Biochemist: The target is the HIT domain-containing protein from Mycolicibacterium madagascariense: MVVKTDLVAAFFPKEPATLGHTLVVPLKHIPDIWSVDDEYAAALMAVTREVAGAVRSAFEPEGLNIIQSNGEAATQTVDHLHVHVVPRWSGDDIGPIWPSGSSIDDASLDSALARLRATMAGAR

The starting nanobody, numbered sequentially along its chain, is: DVQLQASGGGSVQAGGSLRLSCVASQNLDDLNILGWYRQVPGSQRERVALIIDGWKRYAGSVEGRFTISRDNAKNSIYLQMNNLKPEDSAVYYCRAKSESIYWGQGTQVTVSS

Predicted structure:
């Protein structure tokens, strides 16, 4: 157990991806980002930030990812929200996480922006 | 307070080898992160190699050519530098971190083409 608050726990995974890889999870069942309430969202992010700072000091990685996956296409395998704090080094076993380029044209991006803005306005 | 004494620098031709040594004034088990850095005049110090217990990492530019190691009995860390290139020329510094950061005085490595 790295840290435990009233709402959140942080601990090492059984099979870490890199040295210092840490999980931050809610202490009640919350399956994904669409199910999290404001209280738990704030608590999760506060503990994640604290853990990220500690990992940076303890291991001095070259970089760090914070990864939270929702759905099988994003590689979620457990039906409980996990925030991964993942220290990174050049040549580590994770490798690149982004594509080398984009196939989405400007017209599609403009249309996507307008659609998202409309959705955000309706949801508020 | 930890004192670090670096040695082993010198001049070699490209393709040559050198071994840097760094002796600590106290037990290496009390030091969490050990490493080697290098600096070319006018540039920032860059990390070359890192060792945390037995776990090691290298800058991409030296991977496969340099090896960091430690010898607890001698309170020493080492950098074995093989297949040296002119761009490896720099002042090399050993570094130790526990609750504080400690630096050695540096040792000059010069690789001629």
């Amino acid at each position: 157990m790295v840290v435990k608050t009233d709402l959140v726990a942080a601990f090492f995974p059984k099979e870490p991806a890199t040295l210092g890889h840490t999980l931050v999870v809610p202490l009640k069942h919350i399956p994904d980002i669409w199910s999290v309430d404001d209280e738990y969202a704030a608590a999760l992010m506060a503990v994640t930030r604290e853990v990220a700072g500690a990992v940076r000091s303890a291991f001095e990685p070259e970089g760090l990812n914070i990864i939270q996956s929702n759905g099988e296409a994003a590689t979620q395998t457990v039906d409980h929200l996990h925030v991964h704090v993942v220290p990174r080094w050049s040549g580590d076993d994770i490798g690149p996480i982004w594509p080398s380029g984009s196939s989405i044209d400007d017209a599609s991006l403009d249309s996507a922006l307008a659609r998202l803005r409309a959705t955000m306005a309706g949801a508020r | 307070d930890v004192q670090l004494q670096a040695s082993g620098g010198g001049s070699v031709q490209a393709g040559g080898s050198l071994r840097l040594s760094c002796v600590a004034s106290q037990n290496l088990d009390d030091l969490n992160i050990l490493g080697w850095y290098r600096q070319v005049p006018g540039s920032q110090r860059e990390r070359v190699a890192l060792i945390i217990d037995g776990w090691k990492r290298y800058a991409g530019s030296v991977e496969g050519r340099f090896t960091i190691s430690r010898d607890n009995a001698k309170n020493s860390i080492y950098l074995q530098m093989n297949n040296l290139k002119p761009e490896d020329s720099a002042v090399y510094y050993c570094r130790a971190k526990s609750e504080s950061i400690y630096w050695g005085q540096g040792t000059q490595v010069t690789v001629s083409s």

Structural biologist: Every structure and outcome here is a computational prediction, with no assay behind it.

Biochemist: The first round puts asparagine in place of the binder's Ile33, histidine in place of Trp55 and tyrosine in place of Arg57. What happens?

Structural biologist: The variant ranks lower and has no reliable pose. In the starting design, Ile33 in CDR1 rests against the target's Phe59 and Glu60. In CDR2, Trp55 lies against the target's Leu19 and Trp89, and Arg57 also leans on Trp89. Losing hydrophobic surface may be the problem, but no single change can be blamed.

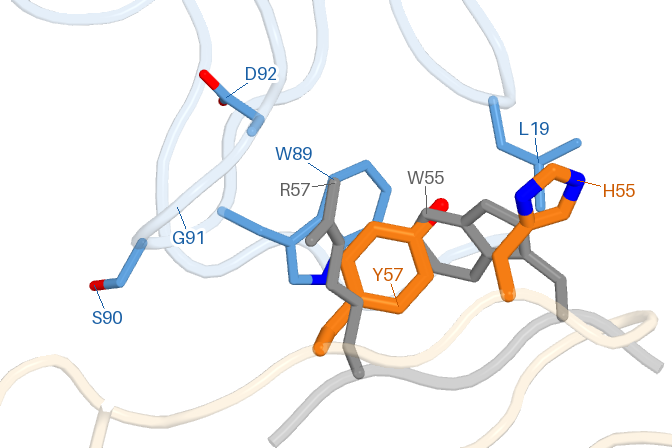
Tyrosine in place of Arg57 and histidine in place of Trp55 near the target's Leu19, Trp89 and Ser90, with old side chains gray, new ones orange and target residues blue. Here and below, any dashes link polar atoms that lie close in one sampled model; the discussion ignores those that don't recur across predictions.

Biochemist: What about threonine in place of Trp55, aspartate in place of Arg95 and leucine in place of Lys97?

Structural biologist: That is expected to hurt, and the binder cannot be placed with confidence. Arg95 and Lys97 in CDR3 form salt bridges with the target's Glu60, as does framework Arg47, and Lys97 hydrogen-bonds to the backbone of the target's Ser57. Removing positive charges and adding a negative one probably suits Glu60 poorly, though the ring at 55 goes too.

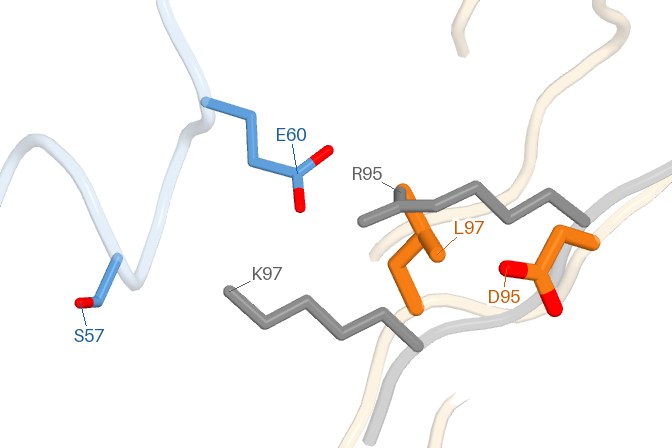
Leucine in place of Lys97 and aspartate in place of Arg95, overlaid on the earlier pose beside the target's Ser57 and Glu60.

Biochemist: And methionine in place of Leu50, in CDR2?

Structural biologist: It ranks far higher and becomes the current lead. Leucine only grazes the target's Phe59, Glu60 and Trp89, whereas methionine settles against Trp89. Its longer, flexible side chain probably reaches the indole ring in a way that branched leucine cannot.

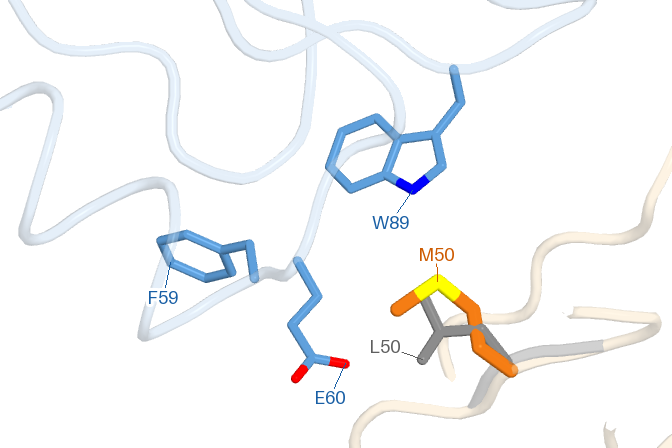
Methionine in place of Leu50, with the target's Phe59, Glu60 and Trp89.

Biochemist: Does threonine in place of Gly54 matter?

Structural biologist: The ranking is about the same, so the current lead keeps glycine. Neither residue makes a lasting contact with the target from this CDR2 position.

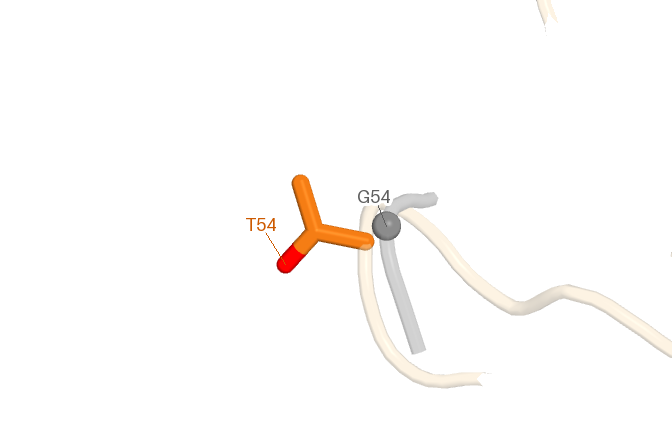
Threonine in place of Gly54, with no target residue near enough to draw.

Biochemist: Next comes leucine in place of Met50, tyrosine in place of Trp55 and arginine in place of Lys97.

Structural biologist: This ranks far lower, with no trustworthy pose. It undoes the methionine that fits against Trp89, which likely explains part of the drop. It also replaces a lysine that, in the current lead, bridges to Glu60 and hydrogen-bonds to the backbone and side chain of the target's Ser57. Arginine keeps the charge with a different shape, but its effect and tyrosine's cannot be separated.

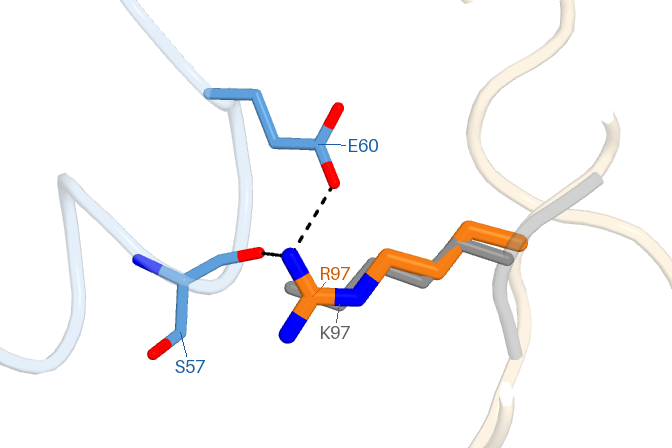
Arginine in place of Lys97, beside the target's Ser57 and Glu60.

Biochemist: How about leucine in place of Ile33, serine in place of Trp55 and isoleucine in place of Arg95?

Structural biologist: Together they are expected to hurt badly, and no dependable pose emerges. Serine has no ring to cover Leu19 and Trp89, isoleucine cannot form a salt bridge with Glu60, and leucine alters the shape facing Phe59. Any of these could contribute.

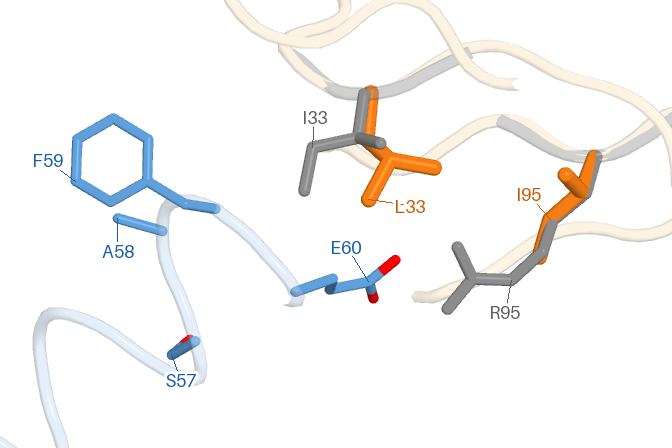
Leucine in place of Ile33 and isoleucine in place of Arg95, overlaid on the earlier pose near the target's Ser57, Phe59 and Glu60.

Biochemist: What does threonine in place of Ile33 do by itself?

Structural biologist: It ranks lower. The smaller, more polar residue still meets Glu60 but loses Phe59. The binder's Arg47 and Lys97 also lose their salt bridges to Glu60, although Lys97 now rests against it. Isoleucine may therefore help position the charged contacts as well as covering Phe59.

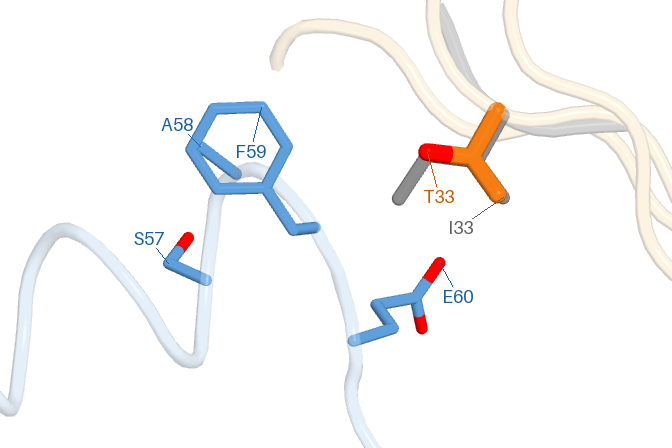
Threonine in place of Ile33, with the target's Ser57, Ala58, Phe59 and Glu60.

Biochemist: Now take leucine in place of Ile52, lysine in place of Arg95 and serine in place of Lys97.

Structural biologist: The set ranks much lower, and its placement is uncertain. Ile52 in CDR2 nestles against the target's Leu19 and Phe59, where leucine's different branching might fit less well. Lysine at 95 stays positive, but serine at 97 is short and uncharged, so the hold on Glu60 may also suffer.

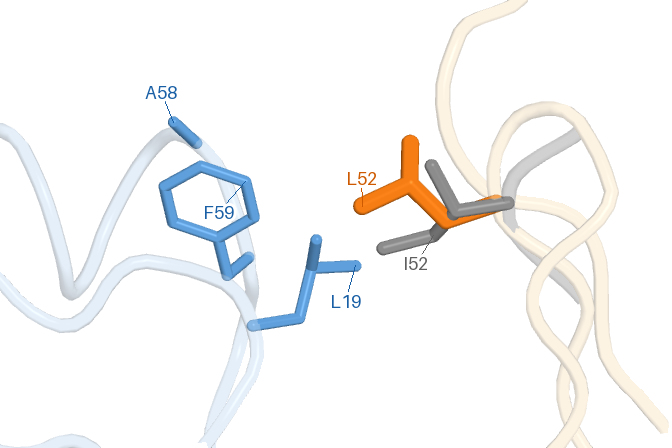
Leucine in place of Ile52, near the target's Leu19, Ala58 and Phe59.

Biochemist: And valine in place of Ile33?

Structural biologist: That is expected to hurt. Valine loses Phe59 and only brushes the target's Ala58 and Glu60, while Lys97 comes to lie against Glu60. Since nonpolar valine falls short as threonine does, isoleucine's extra length seems to matter.

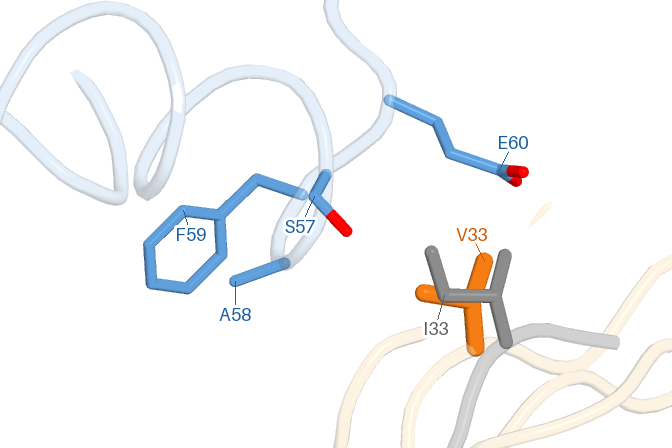
Valine in place of Ile33, with the target's Ala58, Phe59 and Glu60.

Biochemist: What of asparagine in place of Ile33, valine in place of Ile52 and lysine in place of Arg57?

Structural biologist: The variant ranks far lower and lacks a credible pose. Both isoleucines that cover Phe59 give way, to a polar residue and a shorter one, and the side chain leaning on Trp89 changes too. Poorer packing is plausible, though the individual effects are unresolved.

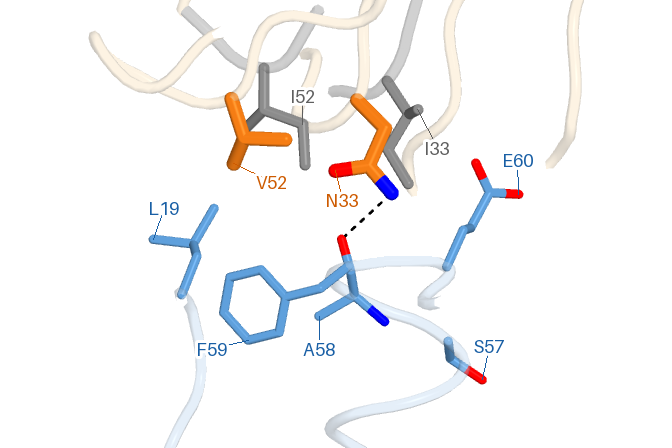
Asparagine in place of Ile33 and valine in place of Ile52, near the target's Leu19, Phe59 and Glu60.

Biochemist: Then there is phenylalanine in place of Trp55, histidine in place of Arg57 and aspartate in place of Glu99.

Structural biologist: These are expected to help, and all three enter the current lead. Phenylalanine keeps the contacts with Leu19 and Trp89, so a smaller aromatic ring seems sufficient. Histidine still lies against Trp89 and adds hydrogen bonding to the backbone and side chain of the target's Ser90. Position 99 in CDR3 has no stable target contact either way. Histidine is the likeliest contributor, but this round does not isolate it.

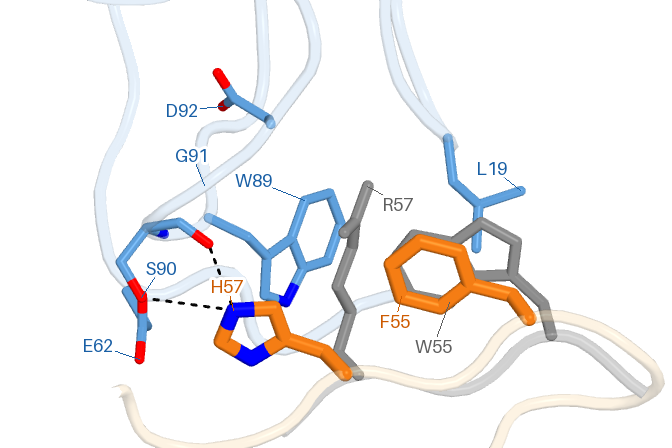
Histidine in place of Arg57 and phenylalanine in place of Trp55, with the target's Leu19, Trp89 and Ser90.

Biochemist: What happens with proline in place of Ile52, methionine in place of Phe55 and histidine in place of Tyr58?

Structural biologist: The design ranks much lower, with no convincing pose. Proline may distort CDR2 where isoleucine meets Leu19 and Phe59, and methionine removes the ring against Leu19 and Trp89. The binder's Tyr58 only skims Ser90, so it seems to have less to lose.

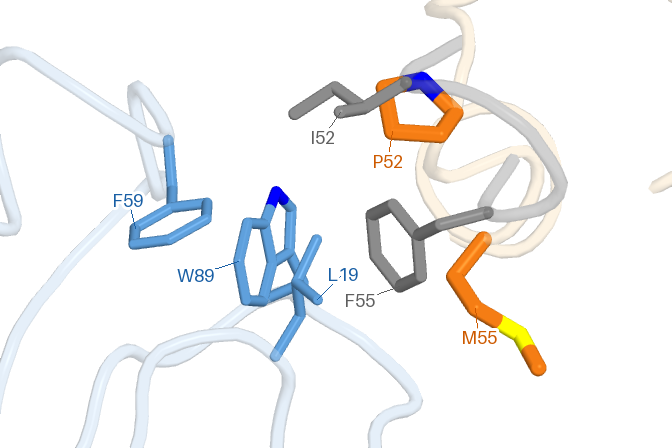
Methionine in place of Phe55 and proline in place of Ile52, overlaid on the earlier pose near the target's Leu19, Phe59 and Trp89.

Biochemist: And isoleucine in place of Lys56?

Structural biologist: The ranking hardly moves, and lysine stays. Although its CDR2 neighbours both touch the target, position 56 makes no consistent contact with either side chain, which may be why losing the charge matters little.

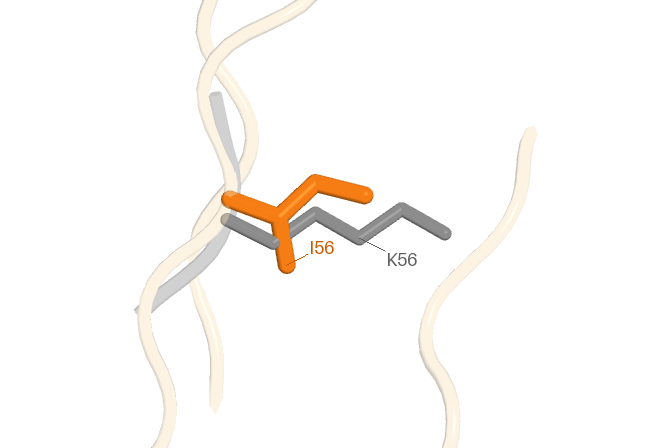
Isoleucine in place of Lys56, with no target residue within drawing range.

Biochemist: How does it fare with leucine in place of Met50, arginine in place of His57 and asparagine in place of Ser98?

Structural biologist: It ranks far lower. Leucine loses Trp89 and merely grazes Phe59 and Glu60. Arginine keeps Trp89 but gives up the hydrogen bonding to Ser90. Position 98 in CDR3 has no persistent target contact before or after, so the two reversions probably account for the drop.

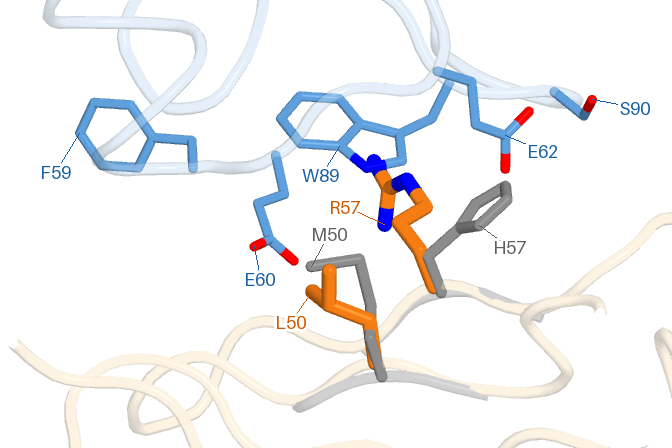
Arginine in place of His57 and leucine in place of Met50, with the target's Phe59, Glu60, Trp89 and Ser90.

Biochemist: What about valine in place of His57, alone?

Structural biologist: It is expected to hurt a great deal. Valine still sits against Trp89, but its side chain cannot hydrogen-bond to Ser90. Packing alone appears insufficient here, whereas histidine offers both a flat ring and polar nitrogens.

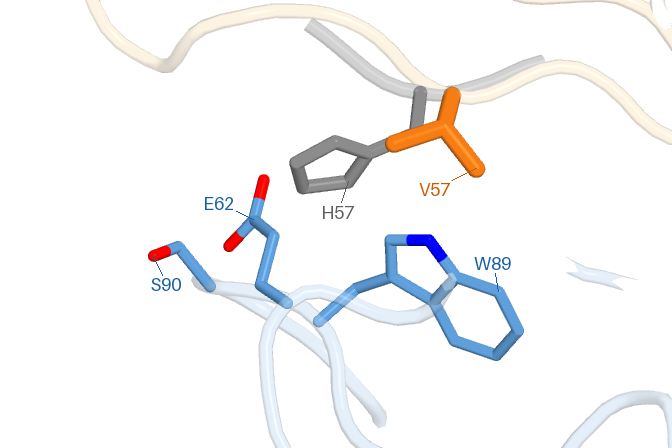
Valine in place of His57, near the target's Glu62, Trp89 and Ser90.

Biochemist: Next is threonine in place of Gly54, histidine in place of Tyr58 and asparagine in place of Ser100.

Structural biologist: This ranks higher, and the current lead takes all three. The contacts do not explain it. Position 54 and CDR3 position 100 make no lasting target contact, and histidine at 58 loses tyrosine's faint touch on Ser90. Threonine alone makes little difference in the earlier design, and the credit here cannot be assigned.

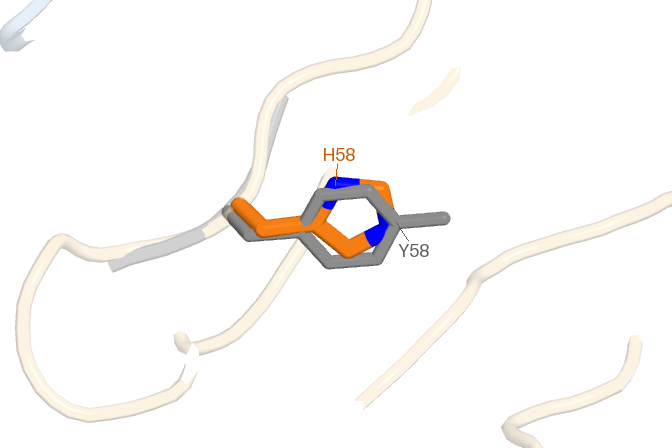
Histidine in place of Tyr58, with no target residue close enough to show.

Biochemist: And arginine in place of His57, with nothing else changed?

Structural biologist: It ranks lower, so histidine stays. Like valine, arginine keeps the Trp89 contact and loses the hydrogen bonding to Ser90. Since arginine can donate hydrogen bonds, histidine's advantage probably lies in where its compact ring holds the polar atoms.

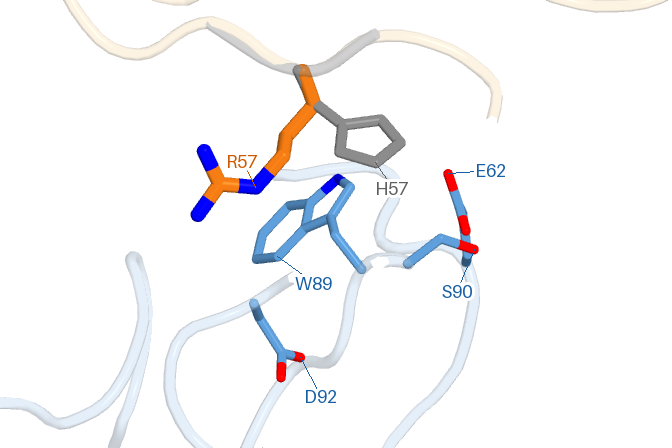
Arginine in place of His57, with the target's Glu62, Trp89, Ser90 and Asp92.

Biochemist: Which design is best overall?

Structural biologist: The one carrying Met50, Thr54, Phe55, His57, His58, Asp99 and Asn100. It ranks far higher than the start, and its predicted interface is confident. Its sequence is: DVQLQASGGGSVQAGGSLRLSCVASQNLDDLNILGWYRQVPGSQRERVAMIIDTFKHHAGSVEGRFTISRDNAKNSIYLQMNNLKPEDSAVYYCRAKSDNIYWGQGTQVTVSS

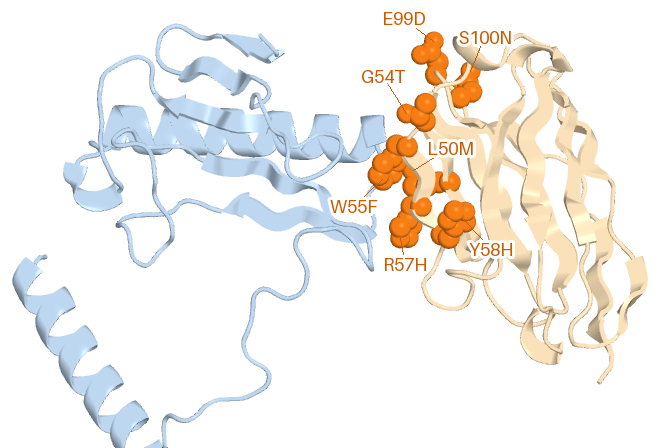
The whole final complex, with the target pale blue, the binder pale orange and side chains that differ from the start as orange spheres.

Biochemist: So what does this target want from a binder?

Structural biologist: The predictions favor close hydrophobic packing over the target's Leu19, Phe59 and Trp89, with polar contacts alongside. On the binder, that means isoleucine at 33 for Phe59, flexible methionine at 50 for Trp89, and histidine at 57 to meet Trp89 while hydrogen-bonding to Ser90. Single changes support each of those choices.

The favored design also has Ile52 against Leu19 and Phe59, and an aromatic ring at 55 against Leu19 and Trp89. Positively charged Arg47, Arg95 and Lys97 pair with the target's Glu60, with Arg47 also hydrogen-bonding to its backbone and Lys97 to that of the target's Ser57. That evidence is less direct, because 52, 55, 95 and 97 change only in groups and Arg47 never changes.

The predictions argue against shortening Ile33, returning to leucine at 50 or giving up histidine's bonds to Ser90. More tentatively, they disfavor removing the ring at 55 or the positive charges around Glu60. Binder positions 54 and 56, which have no regular contact with the target, appear more forgiving.